# Refining a minibinder against a Shewanella DUF302 protein

The target is a DUF302 domain-containing protein from Shewanella, possibly just one domain of it.

Target sequence: MHKFNFGCSVELLTNNIAQVTIEPGVEVTLEMLGEFDEYMSQIFNHDYALLVNKRHSYSYSFEAQLCMASQENLRATAVVFYDDNEAHLPPEFSQRRKVDELNIRLFSGINDGNKTAVNWLEEQLSTEKQLELT

The binder is a helical minibinder of 71 residues.

Starting sequence: NVLSLPKKERKRRAKEELREAVEEYVRENPEVDLLEALTKYPEEFSKRFGVPKKVTRRMIVEEFVEVLAEQ

The two are predicted to dock like this:
Amino acid sequence: MHKFNFGCSVELLTNNIAQVTIEPGVEVTLEMLGEFDEYMSQIFNHDYALLVNKRHSYSYSFEAQLCMASQENLRATAVVFYDDNEAHLPPEFSQRRKVDELNIRLFSGINDGNKTAVNWLEEQLSTEKQLELT
Amino acid sequence: NVLSLPKKERKRRAKEELREAVEEYVRENPEVDLLEALTKYPEEFSKRFGVPKKVTRRMIVEEFVEVLAEQ
């Protein structure tokens, strides 16, 4: 497990899936995204996926919203939520990032969503690889 | 031909040209509109340098923040 000073924790679930947890009340800034992405580049020299555990309430700055999930080797992001208010991506985020075609999917953590999310991520990593080869 | 270069070199040249474009944009637009820039430049630079649009978007945001901080 790796812990950033800004209140982000990363745990490897597999050799190509990392779980991310952020402490309550953190606002993720552009600088924090830079630290996170640099670490991802150090531990992954291949395609990877993220499981973002929204166990706590946190936010992203305006600039961070515009460019988060932009790493080249990031193939899929699963968001596991535990609060109905977080069951959907913010409408403005979705509108602003629509052209990027981000591969993000939300799962309810109340009904085995972590397990379902990991399975979906593994499928995404396999399917993307197969499509590139063909 | 930029597209024949290694990926690392294509990204480096994209960042250099993007920096120059951002500096010109900020000079011509005293009230910077980052959202407008993000509708135009990602596709243009992605095609020119063979860099994914989402990576180009990240570069744009970073360059704007850096250029504005130098003002």

The target's site combines a hydrophobic helical patch (L30, F62, L66, C67), a polar loop (S70, Q71, E72) and a largely charged helical stretch (R96, R97, V99, D100). Below, target residues are always marked as such, and all others belong to the binder.

In the starting design, K7 and K11 on helix 1 form salt bridges with target E72. On helix 2, L34, L35 and L38 gather around target L66. On helix 3, K54 hydrogen-bonds to the loop, R57 pairs with target D100, R58 pairs with target D37, and V61 and V65 cover target L30.

All structures and outcomes here are computed predictions, not laboratory measurements. Each candidate is made from and compared with the baseline, the best design so far.

## 1. L38Y and K54Y

With L38Y and K54Y, the candidate scores level with the starting design. Y38 still lies against target L66 and adds hydrogen bonds to that residue's backbone and to target D100. Y54 rests on target E72 but gives up the hydrogen bonds to target S70 and L74. Gains and losses may cancel, and neither replacement is kept.

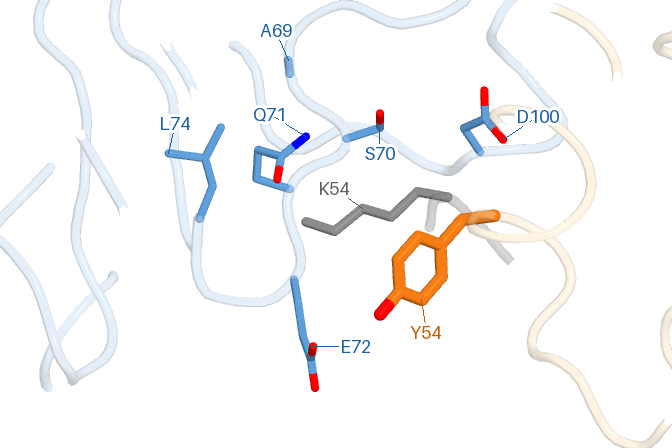
K54Y near target S70, E72 and L74, with the old side chain gray, the new one orange and target residues blue. Only one of the repeated predictions is pictured each time, with dashes for its possible hydrogen bonds; the text follows the consensus of the predictions, so the two can differ.

## 2. L35T and V61A

L35T and V61A are predicted to be tolerated, without gain. T35 lets go of target F62, L66 and R96, while the small A61 leaves target L30 and only grazes target C67. The contacts do not explain why these losses cost so little. The baseline stays.

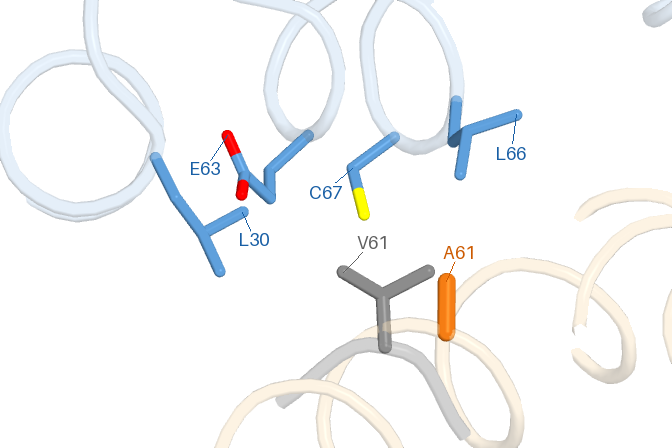
V61A beside target L30, E63, L66 and C67.

## 3. L34V and L35Y

The pair L34V and L35Y is inferior by the score. Both baseline leucines touch target L66, but the candidate has no reliable bound position. Shortening one side chain while enlarging its neighbor may spoil the fit of helix 2. Both leucines remain.

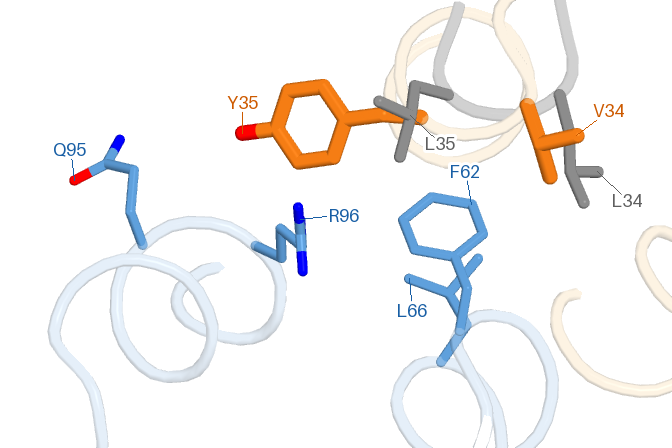
L35Y and L34V near target F62, L66 and R96.

## 4. V51I, P52K and K53P

Together, V51I, P52K and K53P are predicted to boost binding. In the loop before helix 3, K52 keeps proline's contact with target E72, adds a hydrogen bond to its backbone and reaches target L131. I51, like the valine, makes no stable contact, and P53 only brushes target V99 and D100. K54 also gains contact with target L102.

Proline often suits the first turn of a helix, so moving it may help shape this corner, although no single replacement can be credited. All three enter the baseline.

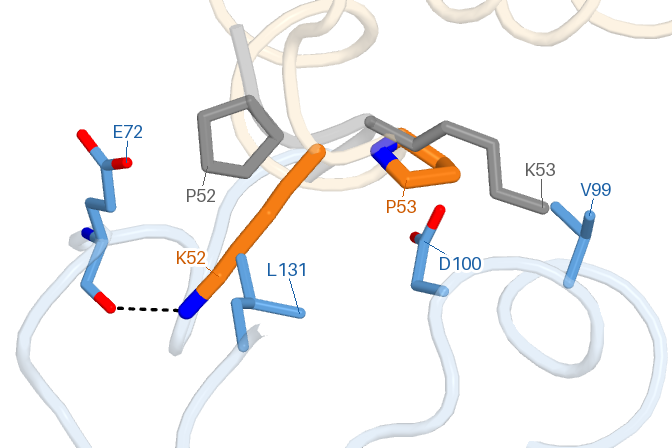
P52K and K53P with target E72, V99, D100 and L131.

## 5. L35F, R58S and E62F

Combining L35F, R58S and E62F is predicted to be very damaging. The candidate cannot be placed on the target with confidence. Serine cannot reproduce the salt bridge from R58 to target D37, a plausible cost. The replacements also disturb L35, which lies on the hydrophobic patch, and E62, which skims target L30. None is retained.

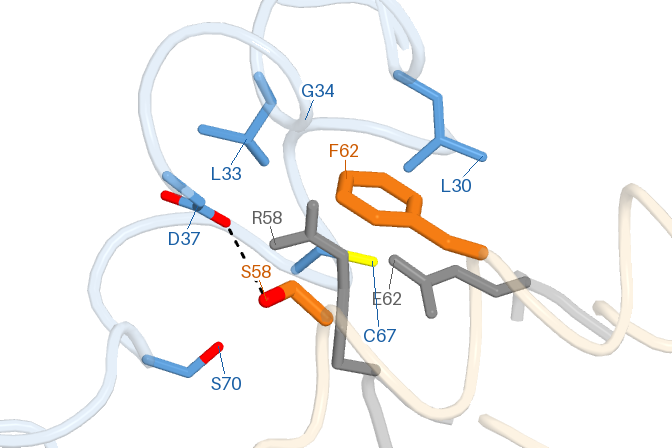
R58S and E62F near target L30, D37 and C67.

## 6. E43L and K52L

E43L with K52L leaves the score essentially unchanged. On helix 2, position 43 loses its contact with target V99, and L52 no longer touches target E72 or L131. The K11 salt bridge goes too, while R57 gains a hydrogen bond to the backbone of target L66. The K52 contacts thus appear dispensable in this setting. The baseline is unchanged.

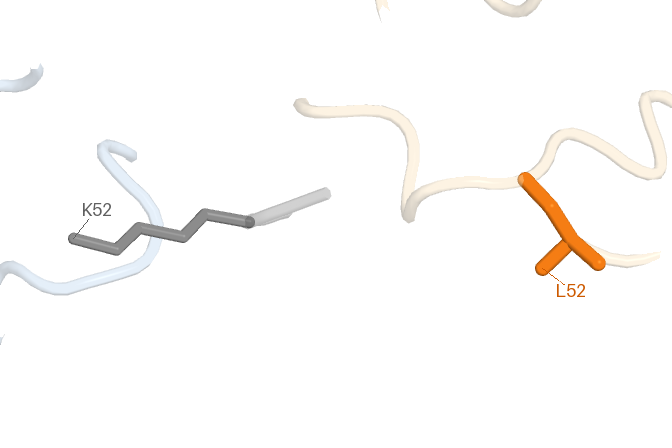
K52L, with the old binder laid onto the new pose and no target residue close enough to draw.

## 7. P53Y, K54R and E62I

The candidate carrying P53Y, K54R and E62I scores far below the baseline and is dropped. Its placement is uncertain. In the baseline, P53 and E62 hardly meet the target, whereas K54 hydrogen-bonds with target S70, Q71 and L74. Arginine keeps the charge, but its broader tip may fit that loop poorly. Losing the proline could also matter.

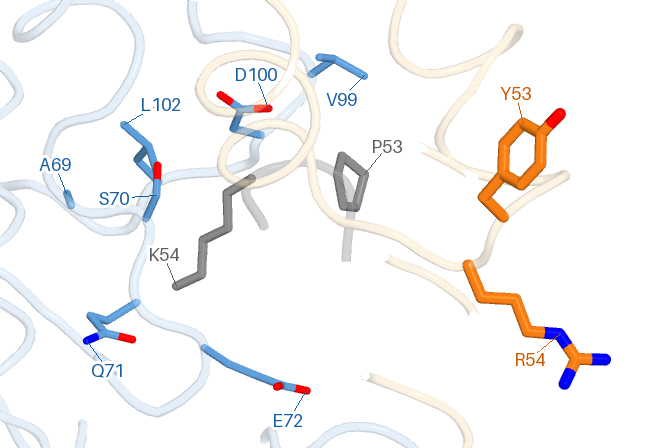
K54R and P53Y laid onto the earlier design's pose, near target S70, Q71, E72 and D100.

## 8. K52L and P53I

K52L and P53I are predicted to diminish binding. No dependable pose emerges, so the new contacts are unknown. Since K52L is tolerated in candidate 6, suspicion falls on P53I. The proline only grazes target V99 and D100, so its value may lie in restraining the backbone. The baseline stands.

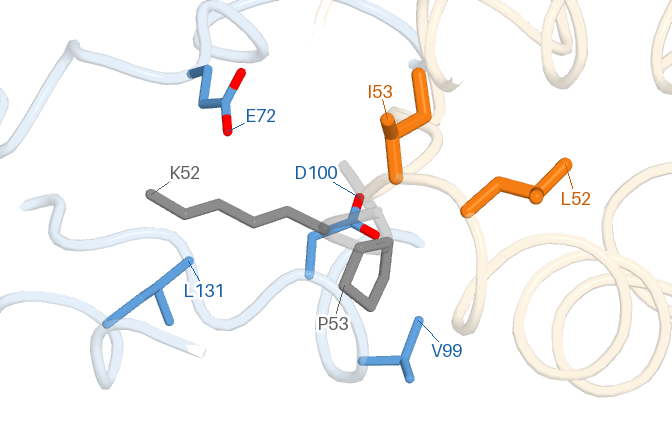
K52L and P53I laid onto the earlier design's pose, beside target E72, V99, D100 and L131.

## 9. R48K and F64I

With R48K and F64I, the candidate is far superior by the score. Neither position 48 on helix 2 nor position 64 on helix 3 holds a stable target contact, before or after. Elsewhere, R57 shifts its packing from target R97 to target V99, and R58 gains contact with target S70.

The replacements may adjust how the binder's helices sit together, but direct contacts do not explain so large a gain. Both are carried forward.

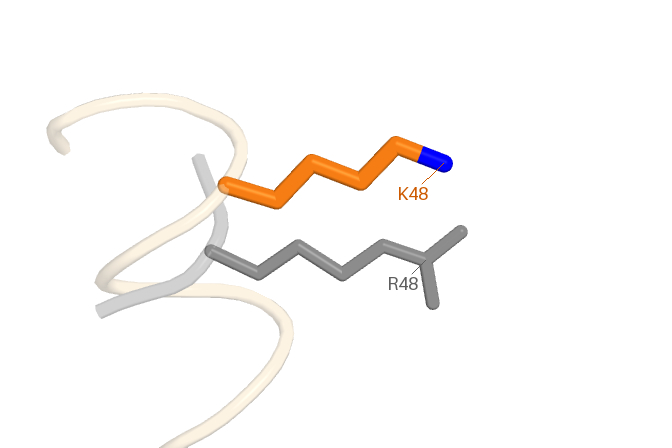
R48K, with no target residue near enough to draw.

## 10. L35F and I51L

L35F and I51L are predicted to diminish binding sharply. F35 keeps target R96 but loses target F62, while position 51 still has no lasting contact. R57 returns from target V99 to target R97, and R58 leaves target S70. A rigid ring at 35 may fit less well than leucine and nudge the neighboring contacts. Neither replacement is adopted.

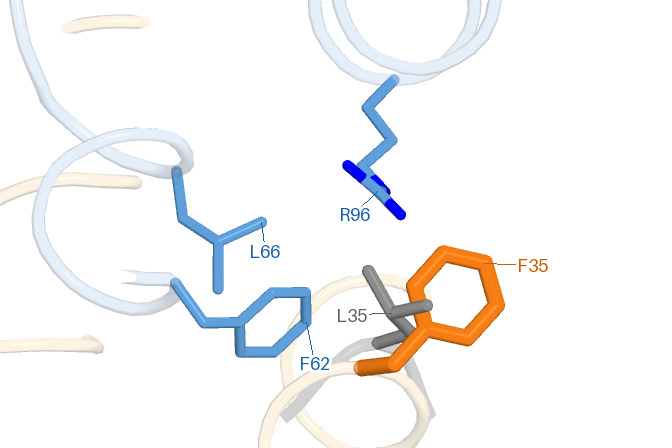
L35F beside target F62, L66 and R96.

## 11. L35V and V65E

Pairing L35V with V65E gives a far inferior score. The shorter V35 holds target F62 but trades target R96 for target E63, and L34 loses target F62 and L66. E65 leaves target L30, a nonpolar partner poorly suited to a carboxylate. Because a small residue at 35 is tolerated in candidate 2, V65E may be the larger problem. The baseline is retained.

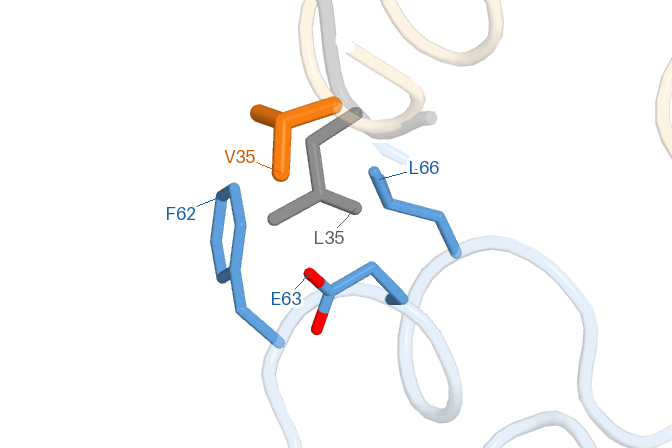
L35V near target F62, E63 and L66, with the old binder laid onto the new pose.

## 12. K52V and R57N

K52V plus R57N is predicted to be highly damaging, and no trustworthy complex is found. In the baseline, R57 forms a salt bridge with target D100 and a hydrogen bond to the backbone of target R96. Asparagine lacks both the charge and the reach. That seems a likelier cause than losing the K52 contact with target E72, which candidate 6 does without. Both replacements are discarded.

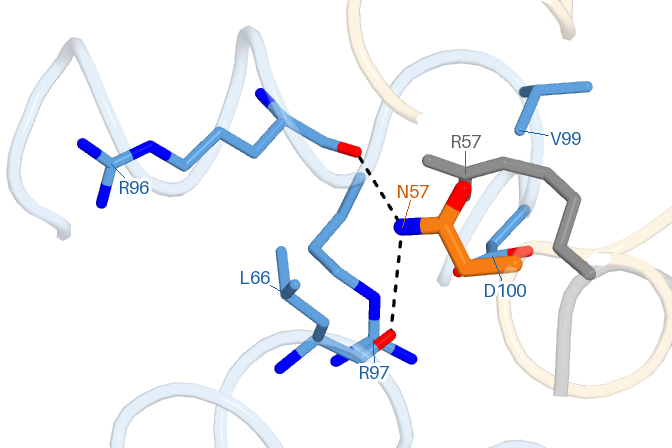
R57N among target L66, R96, R97, V99 and D100.

## 13. V55T and V61I

The V55T and V61I candidate scores below the baseline. T55 turns a packing contact with target E72 into a hydrogen bond, and I61 touches target L66 and C67 as valine does. However, K54 loses its hydrogen bonds to target S70 and L74. One new polar contact may come at the expense of the surrounding network. Both valines stay.

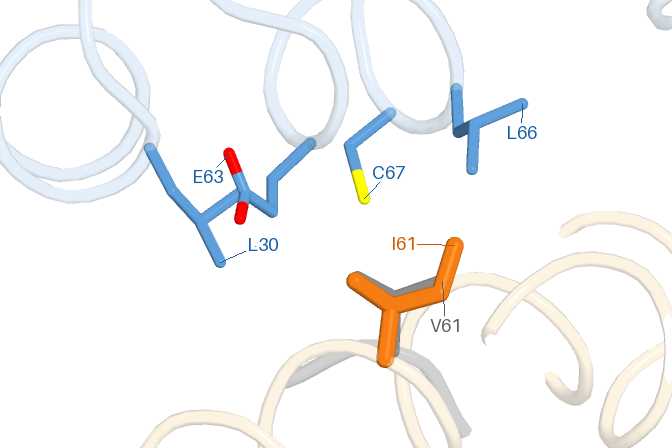
V61I near target L30, E63, L66 and C67.

## 14. K7R and V65G

K7R and V65G are predicted to diminish binding greatly. R7 preserves the packing and salt bridge with target E72. G65 has no side chain to cover target L30, and glycine tends to destabilize helices, making it the likelier cause. L34 also loses target L66, and R57 loses its hydrogen bond to target R96. The candidate is set aside.

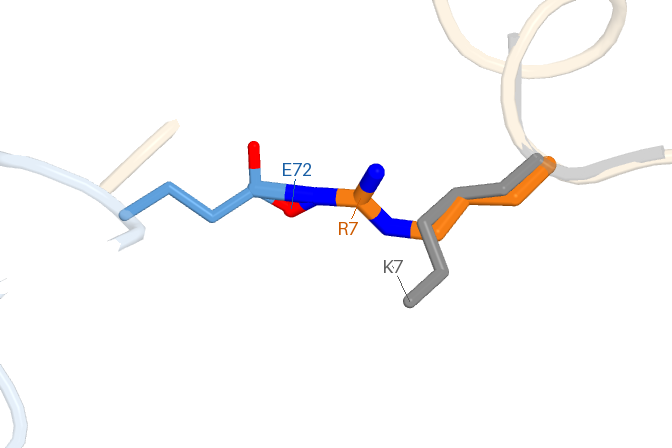
K7R beside target E72, with the old binder laid onto the new pose.

## 15. R10K and V55T

R10K with V55T scores far below the baseline, which stays in place. No convincing pose is available to explain the drop. In the baseline, R10 on helix 1 only skims target T134, while V55 rests against target E72. This second setback involving V55T hints that position 55 prefers a nonpolar side chain, though the replacement is never tested alone.

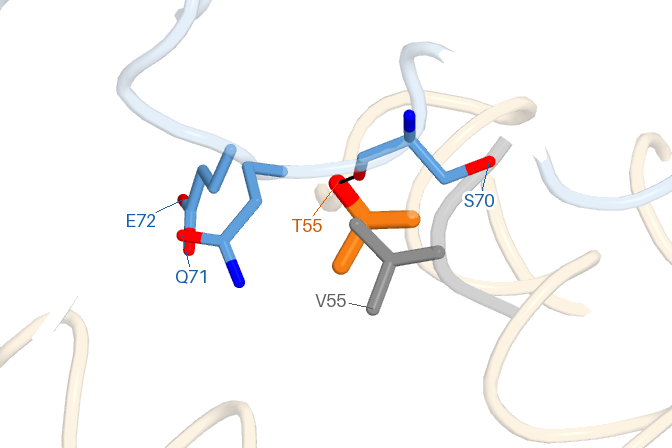
V55T near target S70, Q71 and E72.

## 16. P42L and R57K

P42L and R57K are predicted to be strongly advantageous. K57 keeps the salt bridge with target D100 and the hydrogen bond to the backbone of target R96, and it leans on target L66 instead of target V99. It remains near the like charge of target R97. L42 makes slight contact with target V99 where proline has no steady contact, and removing a proline may make helix 2 more regular.

Elsewhere, L34 reaches target E63, P53 settles on target V99 and R58 hydrogen-bonds to target S70. K52 releases target E72, and K54 loses its backbone hydrogen bond to target S70. Either replacement could drive the gain, and both are kept.

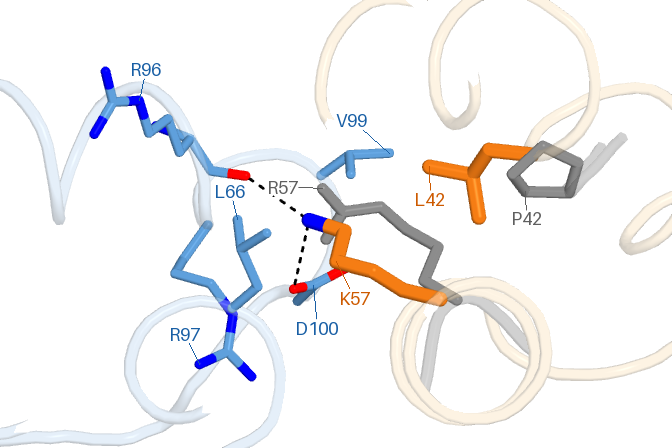
R57K and P42L with target L66, R96, R97, V99 and D100.

## The final design and what the target wants

Candidate 16 is the best overall, carrying P42L, R48K, V51I, P52K, K53P, R57K and F64I. It scores far above the starting design, and its interface is predicted with confidence.

Final sequence: NVLSLPKKERKRRAKEELREAVEEYVRENPEVDLLEALTKYLEEFSKKFGIKPKVTKRMIVEEIVEVLAEQ

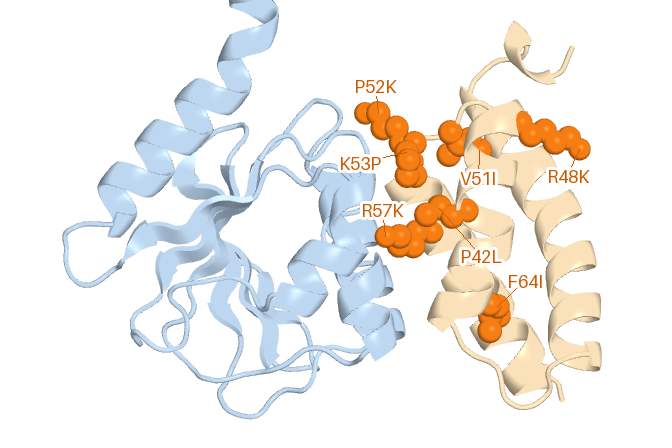
The whole final complex, with the target pale blue, the binder pale orange and side chains that differ from the start as orange spheres.

The predictions favor long, positively charged side chains facing the target's acids and polar loop: K7 and K11 at target E72, K54 at target S70, Q71 and D100, K57 at target D100, and R58 at target D37. Beside these, they favor aliphatic packing, with L34, L35 and L38 over target F62 and L66, V61 on target L66 and C67, and V65 on target L30. They also favor P53 and V55 early in helix 3. L42, K48 and I64 accompany the largest gains with little or no target contact, suggesting that the binder's own shape matters too.

The predictions disfavor candidates with aromatic rings at 35, short neutral residues at 57 or 58, threonine at 55, bulky replacements for P53, or glutamate or glycine at 65. Each of these is tested alongside other replacements, so treat them as likely liabilities rather than isolated causes.